# Reading a minibinder interface on a HEAT repeat protein

The starting design is a 73-residue helical minibinder that lays its fourth helix across the helices of its target, a HEAT repeat domain-containing protein from Paenibacillus.

Target sequence: MENGKYEEIQKYDKDFAIQELKLGDDKRIINALLGLALNEQDWMWVQDICIQFSNHSNYNVRGIAILCFGHLARIHGQLETEKVLPIVKKALNDTNDFVRGQANSALDDIQFFSK

Starting binder: SMKPPEEMTEEELEEVQKELIESGDEEAIVEFLYALAKVLGGNPDEIEKAKKKGPEALVKLLKFLVTMHIFMQ

Folding the sequences together gives this model.
């Protein structure tokens, strides 16, 4: 998170995102997850991070982690589906409406885009 | 002949979407979805790849972009 007034600071920084995952509040964690998914080419590493956050107590955090599975499938054309599908299918029955919606969309993306 | 999606209200966008779907004109549908993805800030390379795959791929990309837009505001 940079609050510089006129600096040409990058919007995305990997080390900052990793720090935000460890130390940030829920909104900062969400921004970090999205930043990693949008910018990192190592899809397996991003996938494993999203797995870690997919069971987070905050429904926005776990819902965004699940949304990121769909993004990874769409952009990279692959996931370790044996690891991810059980998580997405469990999320179809989440207590929270947002999480269930993201699970449906992620499942659809994985089926359409993954090899 | 449609005005650009970035100049439309949300209501206008919904009406255009309904008319395009009813028309069955896949090319017009793809053009509309492509333009909407740009308005929502999608990465140009990702939008182009989705366009080449067709309207289903664009719709799926749009679902992601809408959710991201909500959380990144």
């Amino acid at each position: 998170m940079e609050n510089g007034k006129y600096e040409e600071i990058q919007k995305y920084d990997k080390d900052f995102a990793i720090q935000e995952l460890k130390l940030g509040d829920d909104k900062r964690i969400i921004n970090a997850l999205l930043g990693l998914a949008l910018n990192e080419q190592d899809w397996m590493w991003v996938q494993d991070i999203c797995i870690q956050f997919s069971n987070h107590s905050n429904y926005n955090v776990r819902g965004i982690a699940i949304l990121c599975f769909g993004h990874l499938a769409r952009i990279h054309g692959q996931l370790e589906t044996e690891k991810v599908l059980p998580i997405v299918k469990k999320a179809l029955n989440d207590t929270n409406d947002f999480v269930r919606g993201q699970a449906n969309s992620a499942l659809d993306d994985i089926q359409f885009f993954s090899k | 002949s449609m005005k650009p999606p970035e100049e439309m209200t949300e209501e206008e966008l919904e009406e255009v979407q309904k008319e395009l779907i009813e028309s069955g004109d896949e090319e017009a549908i793809v053009e509309f979805l492509y333009a909407l993805a740009k308005v929502l800030g999608g990465n140009p390379d990702e939008i182009e790849k989705a366009k080449k795959k067709g309207p289903e791929a664009l719709v799926k990309l749009l679902k992601f972009l809408v959710t991201m837009h909500i959380f990144m505001q």

The binder's Glu56, Ala57 and Lys60 rest on the target's Phe112. Farther along, binder Phe64, Thr67, Met68, Phe71 and Met72 meet a largely hydrophobic surface, while Glu46 reaches over from helix 3.

Nothing here is measured in a lab: the structures are predictions, and each effect is judged from the computed interface. Every mutant is built on and compared with the template, the best design so far.

## 1. Glu56→Trp/Phe64→Tyr

What happens with larger aromatics at two helix 4 positions? Binder Glu56 lies against target Phe112, and binder Phe64 against target Leu38, Leu67, His71 and Arg74.

The pair is predicted to be severely damaging. No reliable binding arrangement emerges, and either mutation could be responsible.

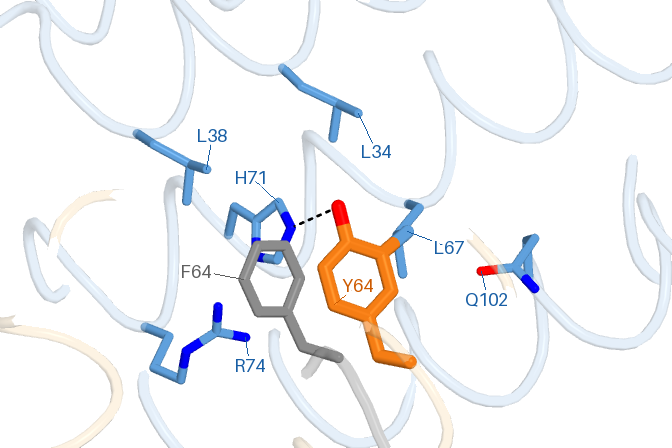
Phe64→Tyr near target Leu38, Leu67, His71 and Arg74, with the old side chain gray, the new one orange and target residues blue. Here and below, any dashes link polar atoms that lie close in one sampled model; the text follows the consensus of the predictions, so the two can differ.

## 2. Lys60→Glu/Phe64→Tyr

How does a charge reversal fare alongside Tyr64? Binder Lys60 forms a salt bridge with target Asp108 and touches Phe112 and Phe113; binder Phe64 sits by target Leu38 and His71.

Computed binding goes down steeply, and the binder's placement becomes uncertain. Glutamate might repel Asp108, but its effect cannot be separated from the tyrosine's.

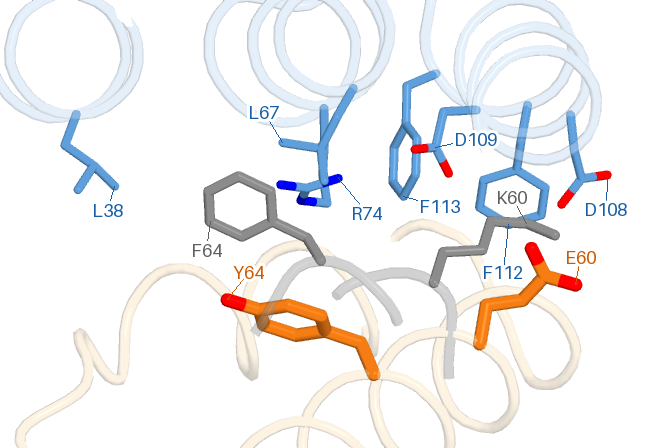
Lys60→Glu/Phe64→Tyr laid onto the earlier pose, near target Leu38, Arg74, Asp108 and Phe112.

## 3. Leu61→Gln

Does a polar side chain suit position 61, where the binder's leucine leans on target Arg74?

This mutant ranks far worse and has no dependable pose. Leucine's nonpolar contact may help seat this template, though there are no new contacts to check that against.

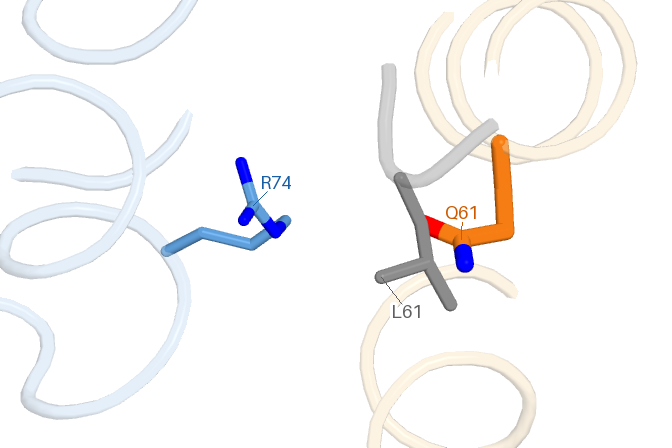
Leu61→Gln laid onto the earlier pose, beside target Arg74.

## 4. Thr67→Ser

What does removing a methyl group do? Binder Thr67, in helix 4, packs against target Leu67 and Phe98.

The mutation is disfavored by the calculation. Serine only grazes target Leu67 and Gln102 and loses Phe98, suggesting that the methyl fills useful hydrophobic space.

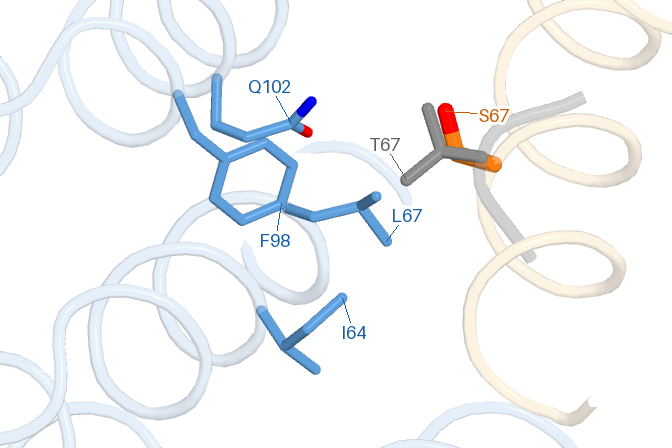
Thr67→Ser among target Ile64, Leu67, Phe98 and Gln102.

## 5. Lys63→Asn/Thr67→Lys

What if helix 4 loses one lysine and gains another? Binder Lys63 just brushes target Ser105, while Thr67 contacts target Leu67 and Phe98.

The mutant is predicted to bind much more weakly. Asn63 finds no steady partner, and Lys67 keeps target Leu67 but not Phe98. The binder shifts, bringing its Glu46 to target Leu38 and its Lys60 into a salt bridge with Asp109. These gains apparently fail to compensate, perhaps because a long, charged residue fits poorly at 67.

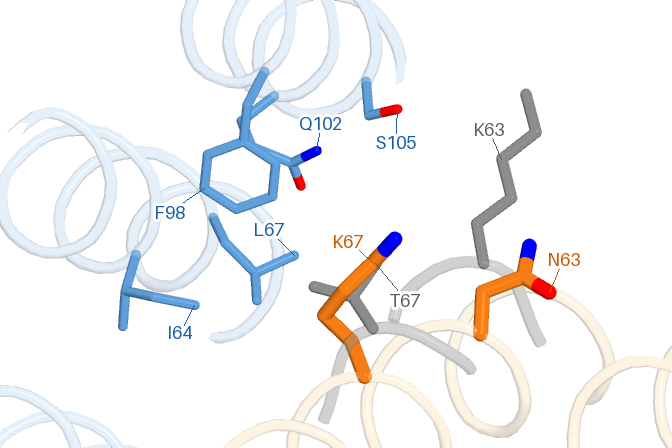
Lys63→Asn/Thr67→Lys near target Leu67, Phe98, Gln102 and Ser105.

## 6. Glu46→Arg/Phe64→Arg

How do arginines behave at these sites? Binder Glu46 touches target Ile75, and Phe64 sits among target Leu38, Leu67, His71 and Arg74.

The calculation strongly disfavors them and cannot place the binder with confidence. A positive charge between leucines and beside target Arg74 is a plausible cause, although Arg46 may contribute.

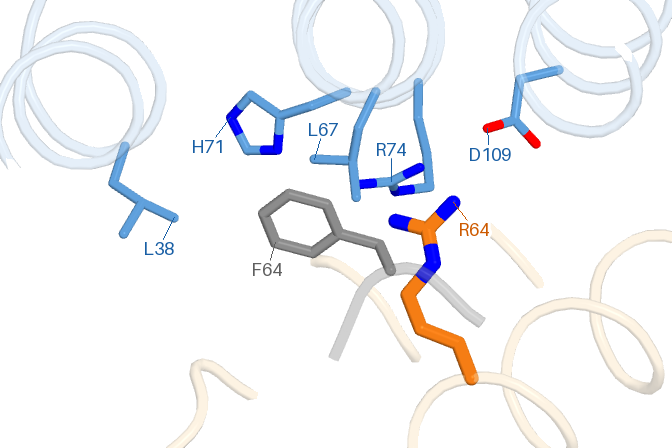
Phe64→Arg laid onto the earlier pose, near target Leu38, Leu67, His71 and Arg74.

## 7. Lys53→Leu/Thr67→Lys

How does Lys67 fare with a different companion? Binder Lys53, in helix 3, skims target Phe113, and Thr67 rests on target Leu67 and Phe98.

This mutant ranks far below the template. Leu53 makes no lasting contact, while Lys67 touches target Leu67 and Gln102 and hydrogen-bonds to Ser105. The pose moves, and binder Phe64 loses target Leu38. Both Lys67 mutants give up Phe98, which casts suspicion on the lysine without isolating it.

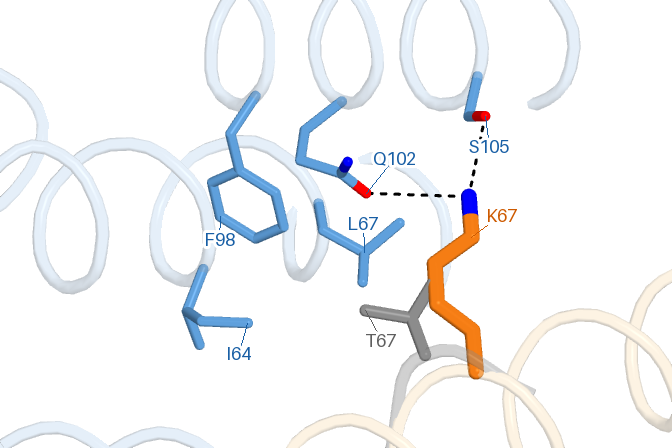
Thr67→Lys near target Leu67, Phe98, Gln102 and Ser105.

## 8. Ala57→Gly/Thr67→Glu

What follows from a glycine and an acid in helix 4? Binder Ala57 touches target Phe112 and Phe113, and Thr67 touches target Leu67 and Phe98.

Computed binding falls sharply, leaving no trustworthy pose. Glycine could loosen the helix, and glutamate could be costly against nonpolar neighbors; the two effects are entangled.

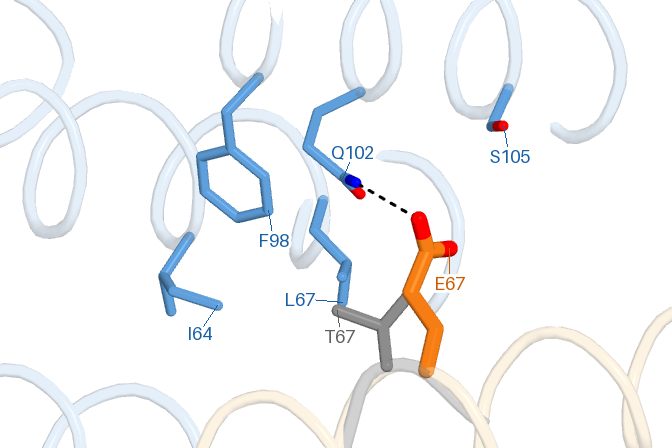
Thr67→Glu near target Ile64, Leu67, Phe98 and Ser105.

## 9. Lys60→Arg/Phe64→Tyr

What about two conservative mutations together? Binder Lys60 pairs with target Asp108 beside Phe112 and Phe113, while Phe64 contacts target Leu38, Leu67, His71 and Arg74.

They are predicted to be highly damaging, with the pose left unresolved. Arginine preserves the charge, so attention turns to the recurring Tyr64.

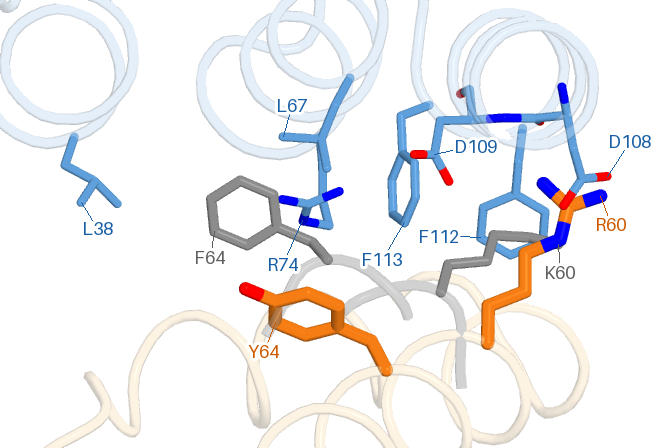
Lys60→Arg/Phe64→Tyr laid onto the earlier pose, near target Leu38, Arg74, Asp108 and Asp109.

## 10. Phe64→Tyr

What does tyrosine do alone? It adds just a hydroxyl to the binder ring that lies against target Leu38, Leu67, His71 and Arg74.

The mutant ranks far worse, again without a credible pose. The site probably lacks room or a partner for the hydroxyl. This mutation alone could explain mutants 1, 2 and 9, which therefore say little about Trp56, Glu60 or Arg60.

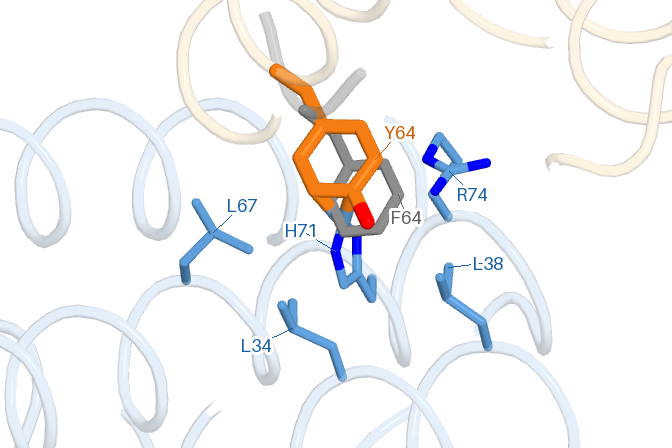
Phe64→Tyr among target Leu34, Leu38, Leu67, His71 and Arg74.

## 11. Glu56→Arg

What does reversing the charge at 56 do? The binder's glutamate rests on target Phe112.

The mutation is predicted to be advantageous, and this mutant becomes the template. Arg56 keeps Phe112 and forms a salt bridge with target Asp108, while binder Lys60 gains one with Asp109. A positive side chain likely complements this acidic patch better than a negative one.

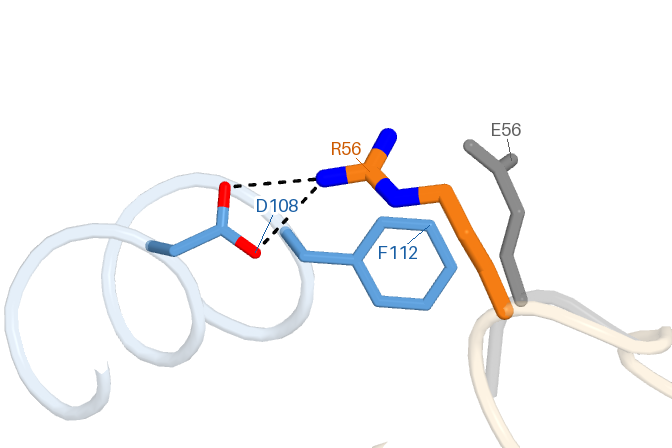
Glu56→Arg beside target Asp108 and Phe112.

## 12. Arg56→Gln

How does a neutral residue compare? Binder Arg56 pairs with target Asp108 and lies on Phe112.

Computed binding goes down, so Arg56 stays. Gln56 still touches Phe112, as binder Ala57 now does, but the bridge to Asp108 disappears, along with binder Lys60's bridge to Asp109. This suggests that charge supplies something packing alone does not.

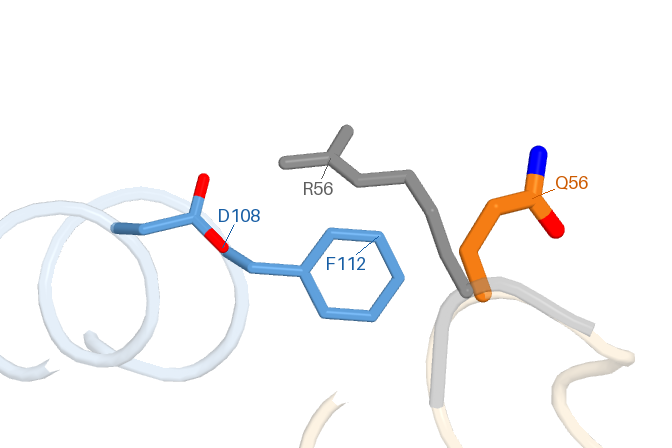
Arg56→Gln beside target Asp108 and Phe112.

## 13. Lys60→Trp

Does an aromatic ring suit position 60? Binder Lys60 bridges to target Asp108 and Asp109 and contacts Phe112 and Phe113.

The tryptophan mutant is predicted to bind far more weakly, and its placement is unreliable. The bulky ring probably crowds the site while serving the aspartates poorly.

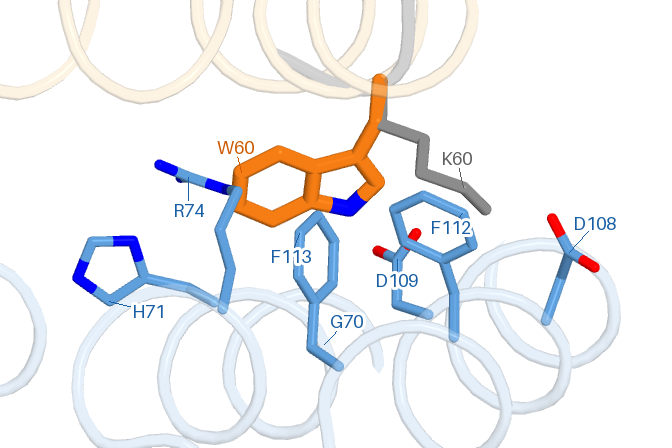
Lys60→Trp laid onto the earlier pose, near target Arg74, Asp108, Asp109 and Phe112.

## 14. Glu46→Asn/Leu61→Gln

How do two amides fare on this template? Binder Glu46 rests on target Ile75, and Leu61 now only grazes target Arg74.

The pair ranks better, and both mutations are carried forward. Asn46 keeps Ile75 and hydrogen-bonds to the backbone of target Leu38, while Gln61 hydrogen-bonds to Arg74.

The binder also shifts. Its Lys53 bonds to the backbone of target Arg74, its Ala57 meets that residue, and its Arg56 reaches Phe113. Binder Lys60 leaves target Phe112 and Phe113, and Met72 leaves Leu34. Gln61 alone was strongly disfavored in mutant 3, so its effect seems to depend on Asn46, Arg56 or the new pose.

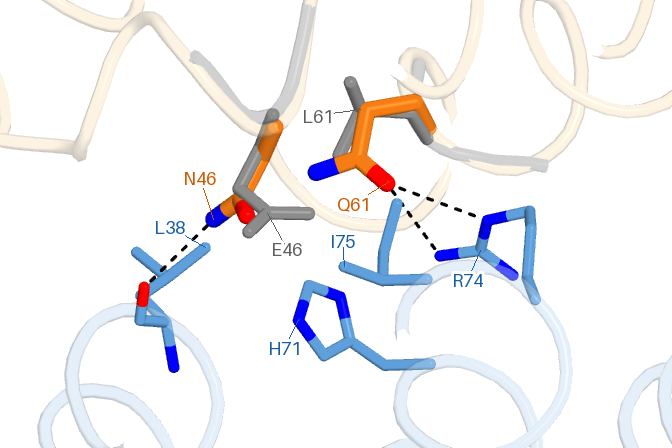
Glu46→Asn/Leu61→Gln near target Leu38, Arg74 and Ile75, with the old binder laid onto the new pose.

## 15. Met2→Lys/Lys60→Arg

How does Arg60 fare with Phe64 intact? Binder Lys60 now touches target Arg74, bridges to Asp108 and Asp109, and hydrogen-bonds to Ser105's side chain and backbone. Met2, in a binder loop, has no steady target contact.

The calculation disfavors this mutant. Arg60 retains the salt bridges but merely packs against Ser105, and Lys2 stays out of the interface. The lost hydrogen bonds are the likelier cause, though Lys2 is not tested separately.

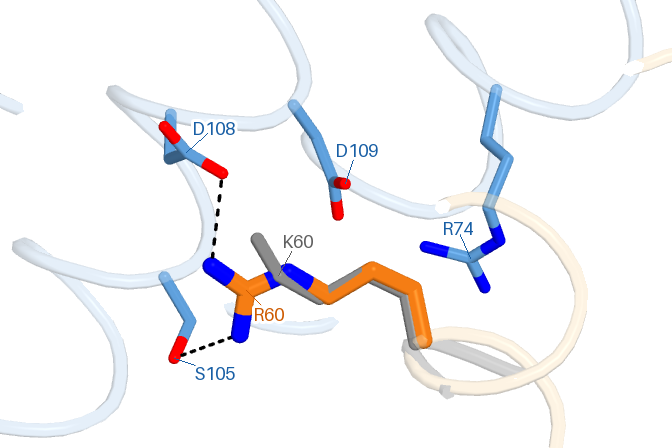
Lys60→Arg among target Arg74, Ser105, Asp108 and Asp109.

## 16. Ala50→Val/Met68→Ala

What if one side chain grows and another shrinks? Binder Ala50, in helix 3, has no consistent target contact; Met68, in helix 4, lies on target Leu34 and Leu38.

Computed binding goes up, making this mutant the template. Val50 brushes target Ile75, and Ala68 keeps only Leu34. Binder Met72 regains target Leu34 and the backbone of binder Phe71 hydrogen-bonds to Lys27, although binder Leu65 loses target Leu38. Less bulk at 68 may let the helix end settle, but neither mutation can take sole credit.

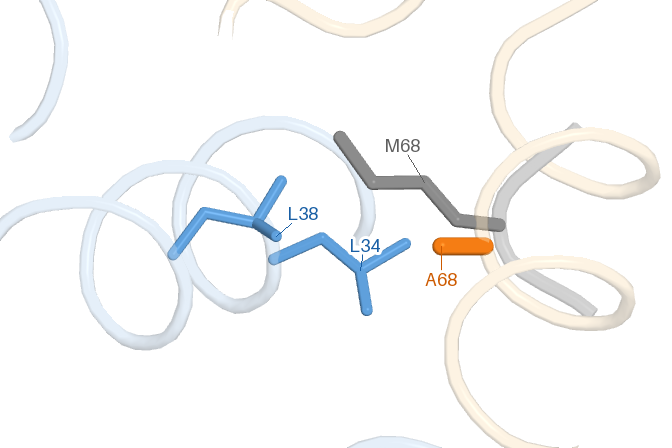
Met68→Ala beside target Leu34 and Leu38.

## 17. Arg56→Lys/Lys60→Gln

What happens with a different base at 56 and an amide at 60? Both binder residues form salt bridges with target Asp108. Arg56 also touches Phe112 and Phe113, and Lys60 hydrogen-bonds to Ser105 beside Arg74 and Asp109.

The pair is predicted to be tolerated, ranking about level, and the template is kept. Lys56 reproduces arginine's contacts. Gln60 gives up the salt bridge but hydrogen-bonds to target Ser105 and Asp109, suggesting that well-placed polar bonds can replace charge here.

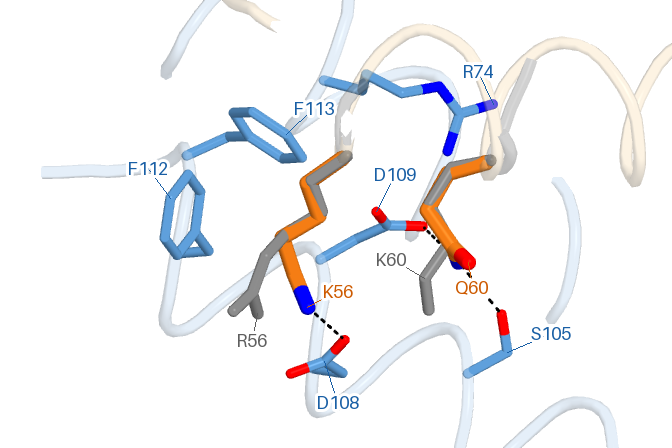
Arg56→Lys/Lys60→Gln near target Ser105, Asp108, Asp109, Phe112 and Phe113.

## The resulting design

The best design overall is mutant 16, carrying Glu46→Asn/Ala50→Val/Glu56→Arg/Leu61→Gln/Met68→Ala. It ranks far better than the start, and its interface is predicted with confidence.

Final binder: SMKPPEEMTEEELEEVQKELIESGDEEAIVEFLYALAKVLGGNPDNIEKVKKKGPRALVKQLKFLVTAHIFMQ

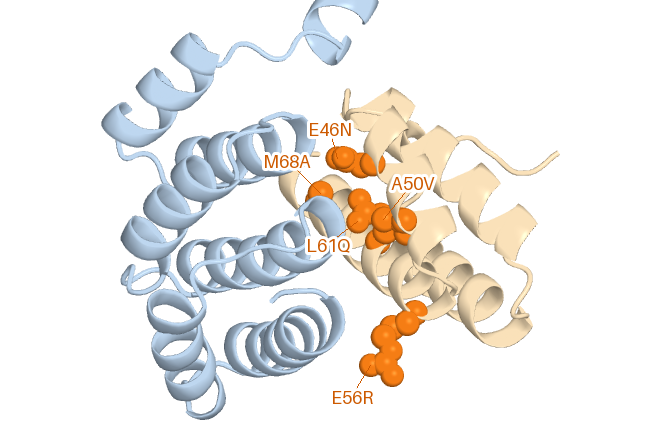
The whole final complex, with the target pale blue, the binder pale orange and side chains that differ from the start as orange spheres.

## What this target wants from a binder

The predictions favor nonpolar packing along the later turns of helix 4. Keep binder Phe64 against target Leu34, Leu38, Leu67 and His71, and the compact Thr67 against target Leu67. Alanine suits position 68 when paired with Val50. Binder Phe71 covers target Ile30, Asn60, Ile64 and Phe98, and Met72 touches Asn31 and Leu34, though neither is varied here.

Near target Asp108, the calculation favors a long, positive side chain at binder position 56 that also lies on Phe112 and Phe113. Position 60 does best with a slender residue that hydrogen-bonds to target Ser105: lysine, or glutamine alongside Lys56. Binder Asn46 and Gln61 are favored together on the Arg56 template, bonding to the target's Leu38 backbone and Arg74, with binder Lys53 reaching the backbone of Arg74 and Ile75.

The predictions argue against binder Tyr64, Trp60, Ser67, a neutral or acidic residue at 56, and Gln61 alone on the starting design. Charged residues at 64 or 67 and arginine at 60 also look unfavorable, although that evidence comes only from double mutants.